The target is the ribosome maturation factor RimM from Eubacteriales.

Target sequence: MTEYFELGRILKPQGIKGEVKLDAFTDGLSRFLDLEFVYFKKTEYERVDIENARIDARYAYLKLRGIDTRDDAEKLRGTLLYIDRAHAAKLPEGAFYIQDLIGCTVKDDTGKALGILQDILQNGAADVYVVKLEKGTCMFPAVGHIVLVRDIENGVITVDAQRLAEVAVYDI

Starting nanobody, numbered sequentially along the chain: QLQLVESGGGLVQAGGSLRLSCTASGSSSFVGWFRQGPGKEREFVAVIFEVLGETYYVDSVKGRFTISRDNAKNTLYLQMNSLKSEDTAVYYCAAKDYGPEPRQYWGKGTRVTVSS

The two are predicted to dock like this:
Amino acid sequence: MTEYFELGRILKPQGIKGEVKLDAFTDGLSRFLDLEFVYFKKTEYERVDIENARIDARYAYLKLRGIDTRDDAEKLRGTLLYIDRAHAAKLPEGAFYIQDLIGCTVKDDTGKALGILQDILQNGAADVYVVKLEKGTCMFPAVGHIVLVRDIENGVITVDAQRLAEVAVYDI
Amino acid sequence: QLQLVESGGGLVQAGGSLRLSCTASGSSSFVGWFRQGPGKEREFVAVIFEVLGETYYVDSVKGRFTISRDNAKNTLYLQMNSLKSEDTAVYYCAAKDYGPEPRQYWGKGTRVTVSS
């Protein structure tokens, strides 16, 4: 079955043209600006397209296809919105991936195993991976030119060996 | 060989402040500060990732400790405010040289003791 994740909850209508105010459950509201659709859950997960999105410091505001009036939007108060796992992989890193990533084996692109991902620091512009080595730890930014593949199914994260060597911080 | 010398440690009462300094013997890319408390493994305190332009702090010091640098003096600082007994440790700075395969170097450490 397709895995779906809770993305946020509709709090209330915004304005008179069907826009909804969303309390997001994920980090980084800017990711809503690039979403093309979300899901409602009824009997099954039903796709609903996003016609327009905007954000402020705390909330996202979505115009959903078919929701055109304040009355339409009011009927959605309290409704949970979802995203599927495949579509979620296109978003910037957030809480959806941390539980899948901790415990993965970290290998470089030559096949050399480095260690086990022990922690992720999220209090900056990029996440920082903390890897438990045989002796000590290694820390590095989890950005696209360093982290090449996140193979959650097999529990393997692949990094670029050269790029890692340039930026990694060791405590050994 | 790059050499790093820490200073500024000492005995301080809980709630007090200290500023640690780390001076490098040559051109280097400072990594940050680490500490080792009695009977514990060394842990990071504050790490700089220059590629990001950001510093990451361990949760236990966030909001109390601030890292800064003076490039003209080849010196890295750690300002430690609102010190607690659990901050008692030997504090180490780290830096990398500039090379095709940069190596990370450690100072010998400076001791900080926070009394009740």

All structures and binding outcomes here come from computational prediction, and none is measured.

## Mutant 1: position 52

The starting nanobody is the first reference. This mutant changes its leucine 52, which rests against the target's Ala126 and Pro141, to isoleucine. Judged against the reference, the change makes essentially no difference to predicted binding. Ile52 keeps Pro141 and lets go of Ala126, while binder Val51 settles against target Val167. The loss and gain may cancel, and leucine stays.

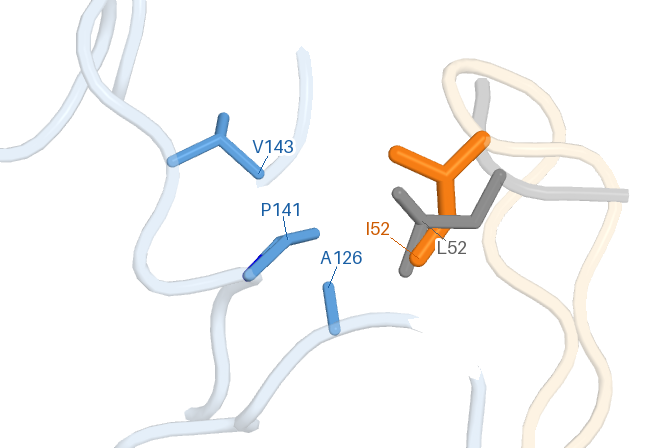
Leucine 52 to isoleucine, with the old side chain in gray, the new one in orange, and target Ala126, Pro141 and Val143 in blue. In every panel, a dashed line is a polar contact in that particular model; some don't hold up in repeat predictions, and the text doesn't count them.

## Mutant 2: positions 96 and 102

The changes are lysine 96 to leucine and proline 102 to isoleucine. Lys96 hydrogen-bonds to the backbone of target Ala168, and Pro102 grazes target Ala165. Introducing the pair is predicted to lower binding, so neither is kept. Both new side chains only brush the target, although binder Phe34 gains contact with target Met139 and Val169. A likely cost is the lost hydrogen bond, which leucine's side chain cannot make.

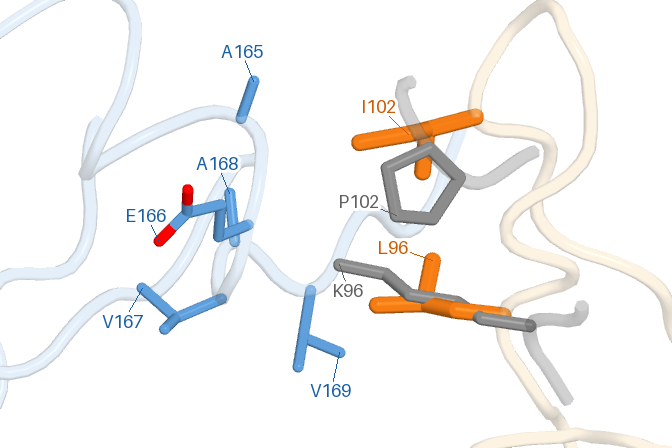
Lysine 96 to leucine and proline 102 to isoleucine, beside target Ala165 through Val169.

## Mutant 3: position 56

Tyrosine 56 changes to aspartate. The tyrosine lies against target Leu121, Gly124 and Val128 and hydrogen-bonds to the backbone of Ala126. This change hurts predicted binding badly and is dropped. The nanobody can no longer be placed reliably on the target. Aspartate is probably too short to fill the site, and it brings a charge to a largely nonpolar patch.

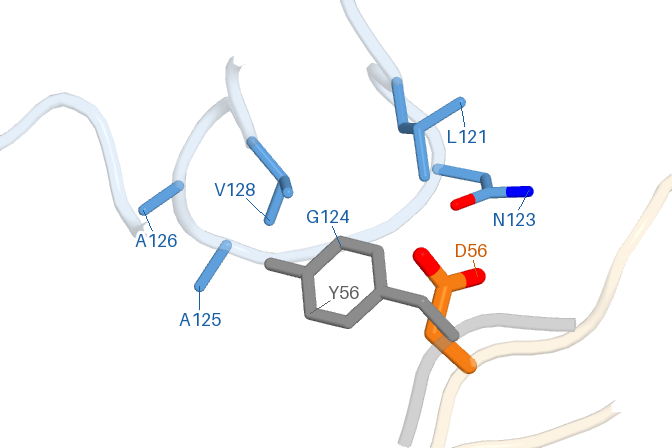
Tyrosine 56 to aspartate, laid onto the reference pose near target Leu121, Ala126 and Val128.

## Mutant 4: positions 47 and 51

Here valine 47 goes to tyrosine and valine 51 to isoleucine. Val47 touches target Met139 and Val169, while Val51 skims Pro141 and Val167. Compared with the reference, the pair gives much weaker predicted binding and is discarded. No dependable bound structure emerges. Tyrosine may be too bulky for position 47, but the two changes cannot be separated.

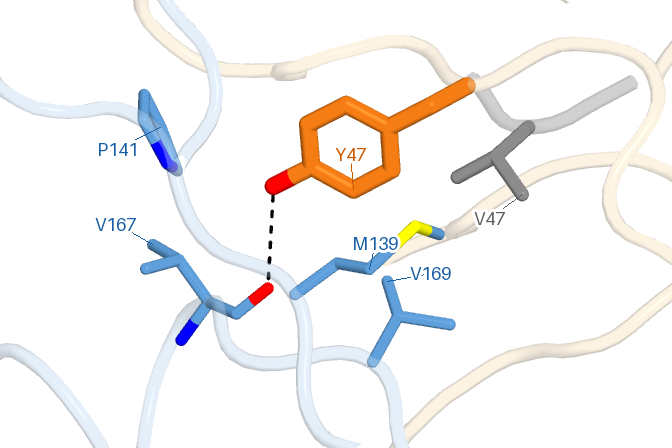
Valine 47 to tyrosine, with target Met139, Pro141, Val167 and Val169.

## Mutant 5: positions 31 and 99

This mutant changes valine 31 to methionine and glycine 99 to proline. Val31 sits against target Val169, and Gly99 has no consistent partner. Introducing both is expected to raise binding, and the mutant becomes the reference.

Met31 still touches Val169, and Pro99 makes no lasting contact. Binder Phe34 replaces Val47 against Val169, and binder Glu54 loses a hydrogen bond to the backbone of target Ala125. These contacts do not explain the gain. Proline may stiffen its loop, but either change could be responsible.

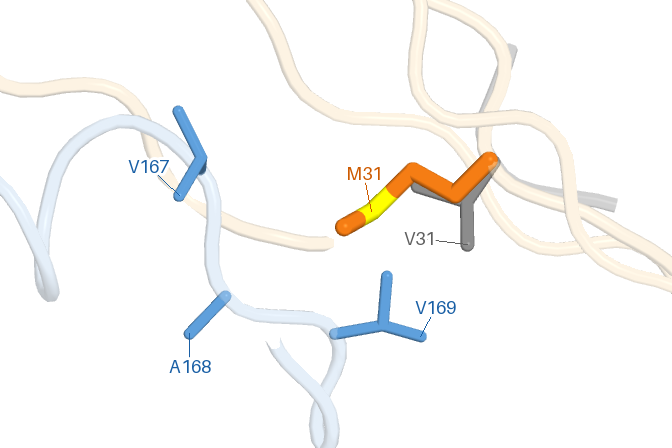
Valine 31 to methionine, beside target Val167, Ala168 and Val169.

## Mutant 6: positions 51 and 52

Valine 51, in light contact with target Val167, goes to tyrosine, and leucine 52, against target Pro141, goes to valine. The pair neither helps nor hurts modelled binding appreciably, so the reference stands. Tyr51 reaches target Val143, Ile146 and Val167 and hydrogen-bonds to His145, while Val52 keeps Pro141. The added contacts bring no clear advantage, for no obvious reason.

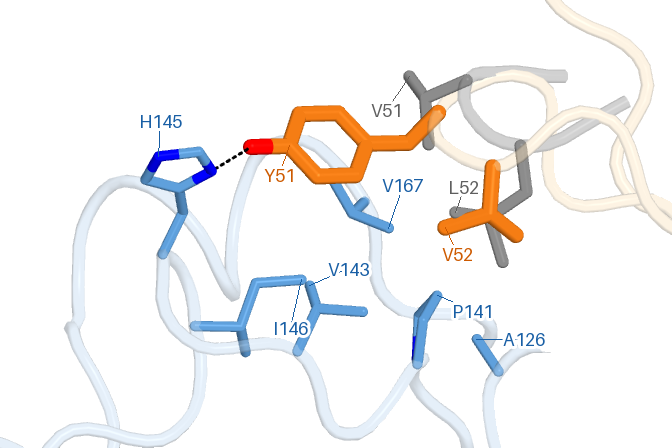
Valine 51 to tyrosine and leucine 52 to valine, with target Pro141, Val143, His145, Ile146 and Val167.

## Mutant 7: positions 54 and 56

The changes are glutamate 54 to leucine and tyrosine 56 to asparagine. Glu54 hydrogen-bonds to target Asn123 and touches Ala125. Tyr56 now covers target Leu121, Asn123 and Val128 and still bonds to the Ala126 backbone. Relative to the reference, the pair diminishes predicted binding and is not kept.

Leu54 touches Ala126, and Asn56 retains tyrosine's partners, bonding to the backbones of Asn123 and Ala126. Contacts shift elsewhere, with binder Phe49 trading target Val128 for Val167. The cost may come from losing the ring's broad surface, Glu54's hydrogen bond, or both.

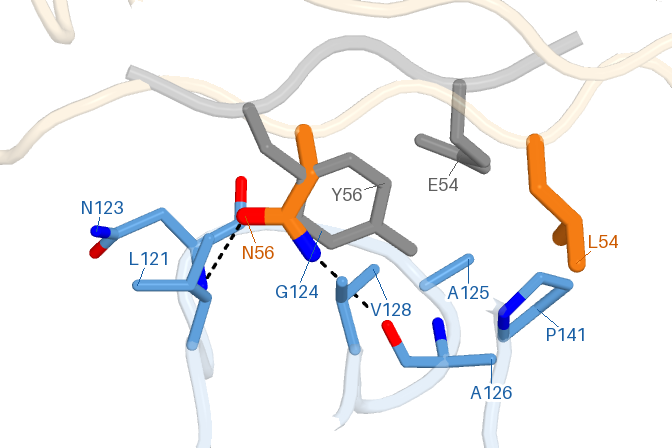
Tyrosine 56 to asparagine and glutamate 54 to leucine, near target Leu121, Asn123, Ala126 and Val128.

## Mutant 8: positions 47 and 56

Valine 47, against target Met139, changes to phenylalanine, and tyrosine 56, on the patch around target Leu121 and Val128, changes to isoleucine. Introducing them is predicted to lower binding sharply, and both are dropped. Phe47 touches target Val169 instead, and Ile56 keeps only Val128. Binder Phe49 loses target Met139 and Val169, and binder Leu52 loses Pro141. Extra bulk at 47 and the missing hydroxyl at 56 could each unseat this region.

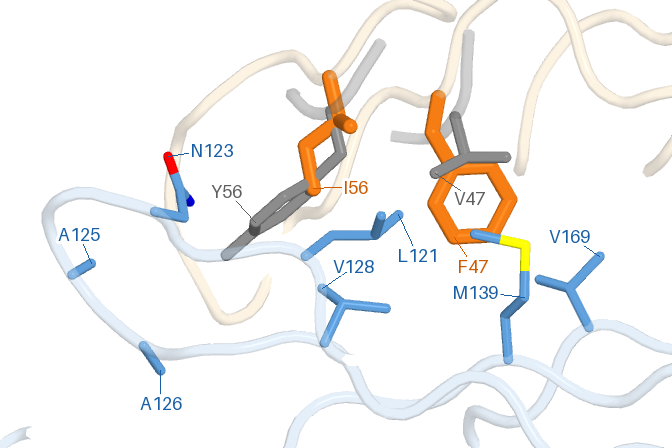
Tyrosine 56 to isoleucine and valine 47 to phenylalanine, with target Leu121, Val128, Met139 and Val169.

## Mutant 9: positions 52 and 56

Next are leucine 52 to asparagine and tyrosine 56 to arginine. Leu52 leans on target Pro141, and Tyr56 on target Leu121, Asn123 and Val128. The pair severely hurts computed binding and is set aside. The resulting pose is too uncertain to read. Both changes put strongly polar groups against mostly hydrophobic surface, which plausibly makes them costly to bury.

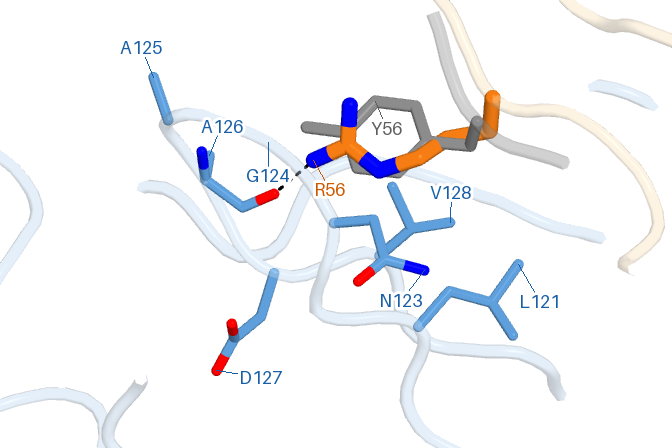
Tyrosine 56 to arginine, near target Leu121, Asn123, Ala126 and Val128.

## Mutant 10: position 49

Phenylalanine 49 changes to leucine. Its ring nestles among target Val128, Met139, Phe140, Pro141 and Val169. Judged against the reference, leucine greatly diminishes predicted binding, so Phe49 stays. No convincing complex is found. Since leucine is also hydrophobic, this site probably needs the ring's size and flat shape.

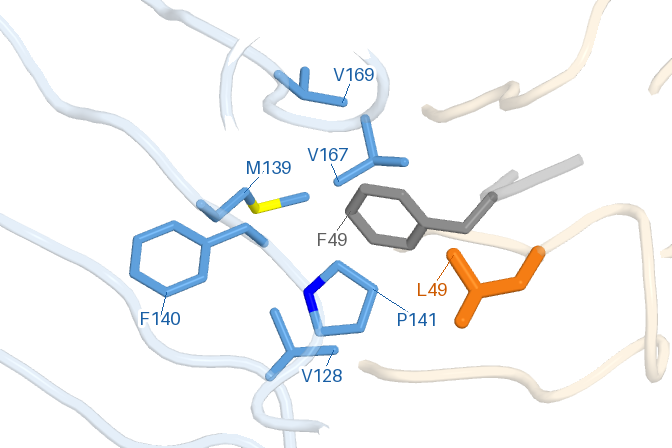
Phenylalanine 49 to leucine, among target Val128, Met139, Phe140, Pro141 and Val169.

## Mutant 11: positions 54 and 104

This mutant changes glutamate 54 to methionine and glutamine 104 to aspartate. Glu54 hydrogen-bonds to target Asn123, while Gln104 lies against target Tyr170 and bonds to its backbone. Introducing both is expected to lower binding steeply, and neither is retained. The binder's placement becomes uncertain. Methionine is a poor hydrogen-bonding partner and aspartate lacks glutamine's donor amide, so either change could break a useful bond.

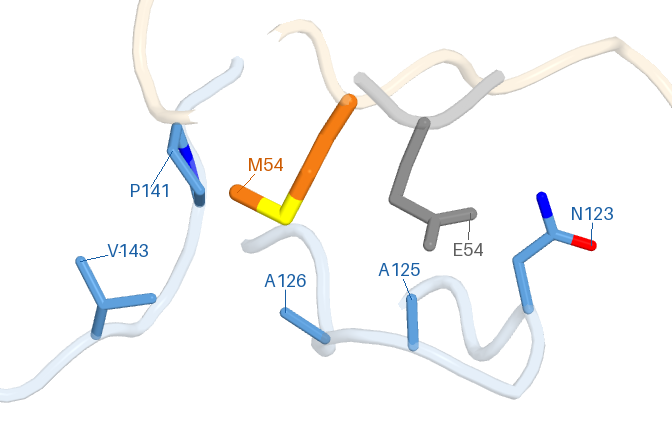
Glutamate 54 to methionine, near target Asn123, Ala125 and Ala126.

## Mutant 12: position 96

Lysine 96 to leucine now appears alone. In this reference, Lys96 hydrogen-bonds to the backbones of target Ala165 and Ala168. The change hurts predicted binding heavily, and lysine stays. There is no trustworthy pose to inspect, but the loss traces to this position. Lysine's amine probably caps the exposed carbonyls at the end of a short target helix, which a hydrocarbon cannot do.

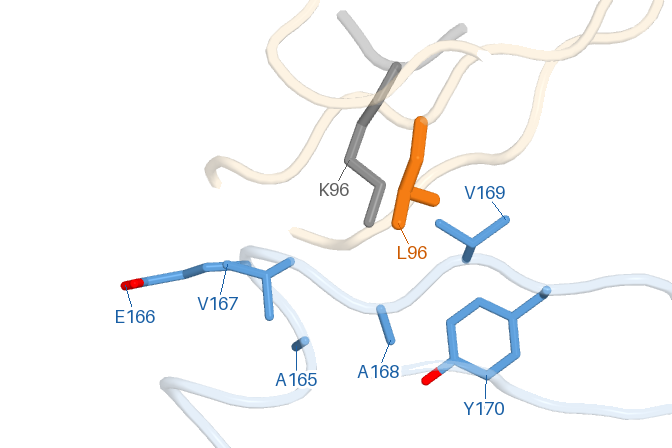
Lysine 96 to leucine, laid onto the reference pose beside target Ala165 through Tyr170.

## Mutant 13: positions 30 and 55

The changes are phenylalanine 30 to tryptophan and threonine 55 to alanine. Phe30 has no stable target contact, and Thr55 bonds through its backbone to target Asn123. Compared with the reference, the pair improves predicted binding, and both are carried forward.

Trp30 lies against target Val167 and Val169 and hydrogen-bonds to the backbones of Val167 and Ala168. Ala55 preserves the bond to Asn123. Binder Ser29 and Pro99 engage target Glu166, and Lys96 adds contact with Val167. Meanwhile, binder Met31 leaves Val169, and Val47 and Phe49 leave target Met139. Tryptophan, offering a broad ring and a hydrogen-bond donor, may explain the gain, but it is not tested apart from Ala55.

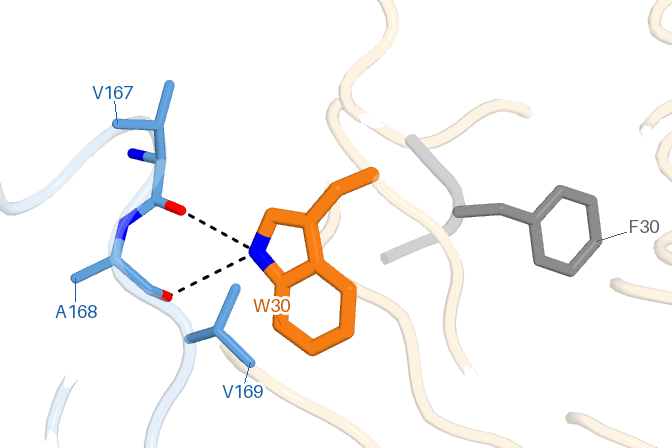
Phenylalanine 30 to tryptophan, with the old binder laid onto the new pose beside target Val167, Ala168 and Val169.

## Mutant 14: position 52

Leucine 52 to isoleucine returns on the updated reference, where Leu52 touches target Ala126 and Pro141. Introducing it is predicted to raise binding, making this mutant the reference. Ile52 again keeps only Pro141, but binder Val51 now touches target Leu33, and binder Val51 and Gly53 form backbone-to-backbone hydrogen bonds with target Ile55. Beta-branched isoleucine may favor a shape that pairs with this target strand. Its neutral result in mutant 1 suggests that the benefit depends on changes adopted since.

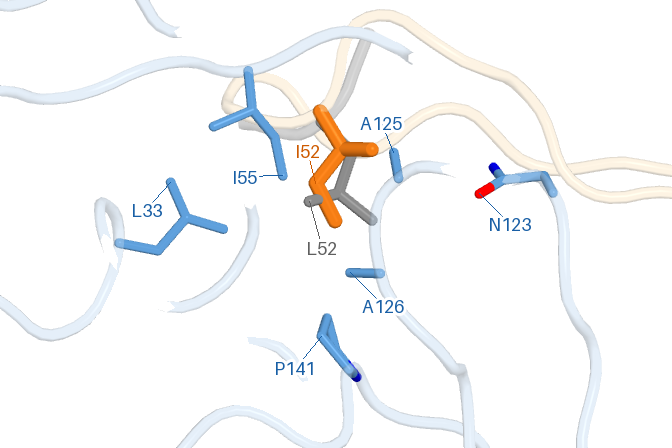
Leucine 52 to isoleucine, with target Leu33, Ile55, Ala126 and Pro141.

## Mutant 15: positions 56 and 96

Tyrosine 56 goes to isoleucine and lysine 96 to methionine. Tyr56 hydrogen-bonds to target Asn123 and Ala126, and Lys96 to target Ala165 and Ala168. The pair greatly hurts modelled binding and is rejected. Ile56 still touches target Leu121, Asn123 and Val128, and Met96 only skims the surface. Neither makes a hydrogen bond, and the pairing with target Ile55 disappears too. Nonpolar contact apparently cannot replace these polar anchors.

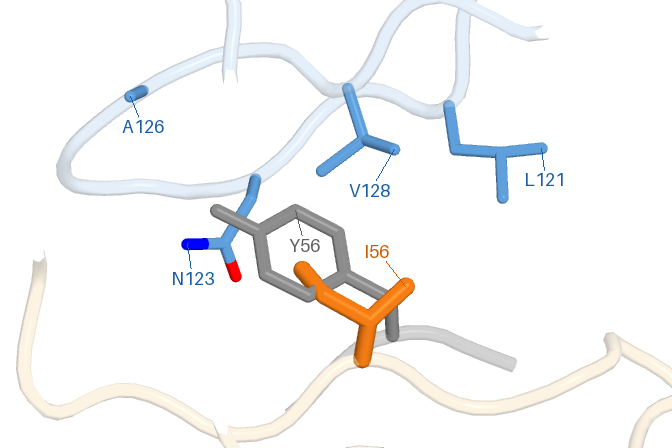
Tyrosine 56 to isoleucine, with target Leu121, Asn123, Ala126 and Val128.

## What RimM wants from a binder

The best design is mutant 14, predicted to bind far better than the start. It carries Trp30, Met31, Ile52, Ala55 and Pro99.

Its sequence: QLQLVESGGGLVQAGGSLRLSCTASGSSSWMGWFRQGPGKEREFVAVIFEVIGEAYYVDSVKGRFTISRDNAKNTLYLQMNSLKSEDTAVYYCAAKDYPPEPRQYWGKGTRVTVSS

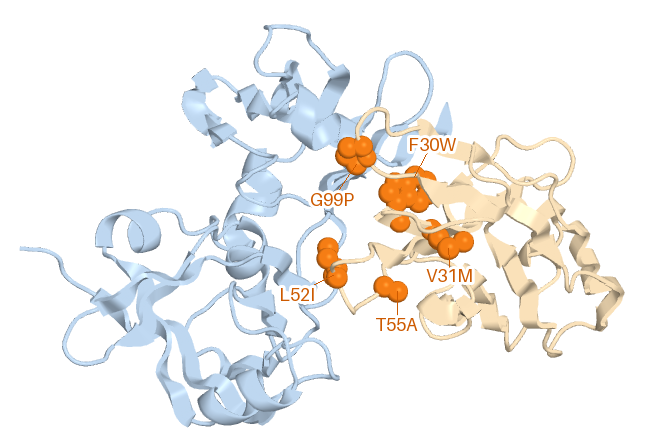
The final complex, with the target in pale blue, the binder in pale orange, and side chains that differ from the start as orange spheres.

The predictions favor aromatic rings on the target's hydrophobic patches, combined with hydrogen bonds to its backbone. Single changes make the strongest case for binder Phe49 against target Val128, Pro141 and Val169, Tyr56 over target Leu121 and Val128 with its bond to Ala126, and Lys96 at the backbones of target Ala165 and Ala168.

They also favor Trp30 against target Val167 and Val169, introduced together with Ala55, and in that background Ile52, whose neighbors pair with the target's Ile55 strand. Polar Glu54 and Gln104 look worth keeping in the binder, though that evidence comes from paired changes. Binder Phe34 and Phe44, and the salt bridge from Arg42 to target Asp171, sit in the interface but go untested.

The predictions argue against shrinking the ring at 49, putting charged or aliphatic residues at 56, or removing the amine at 96. Less certainly, they also disfavor aromatic bulk at 47.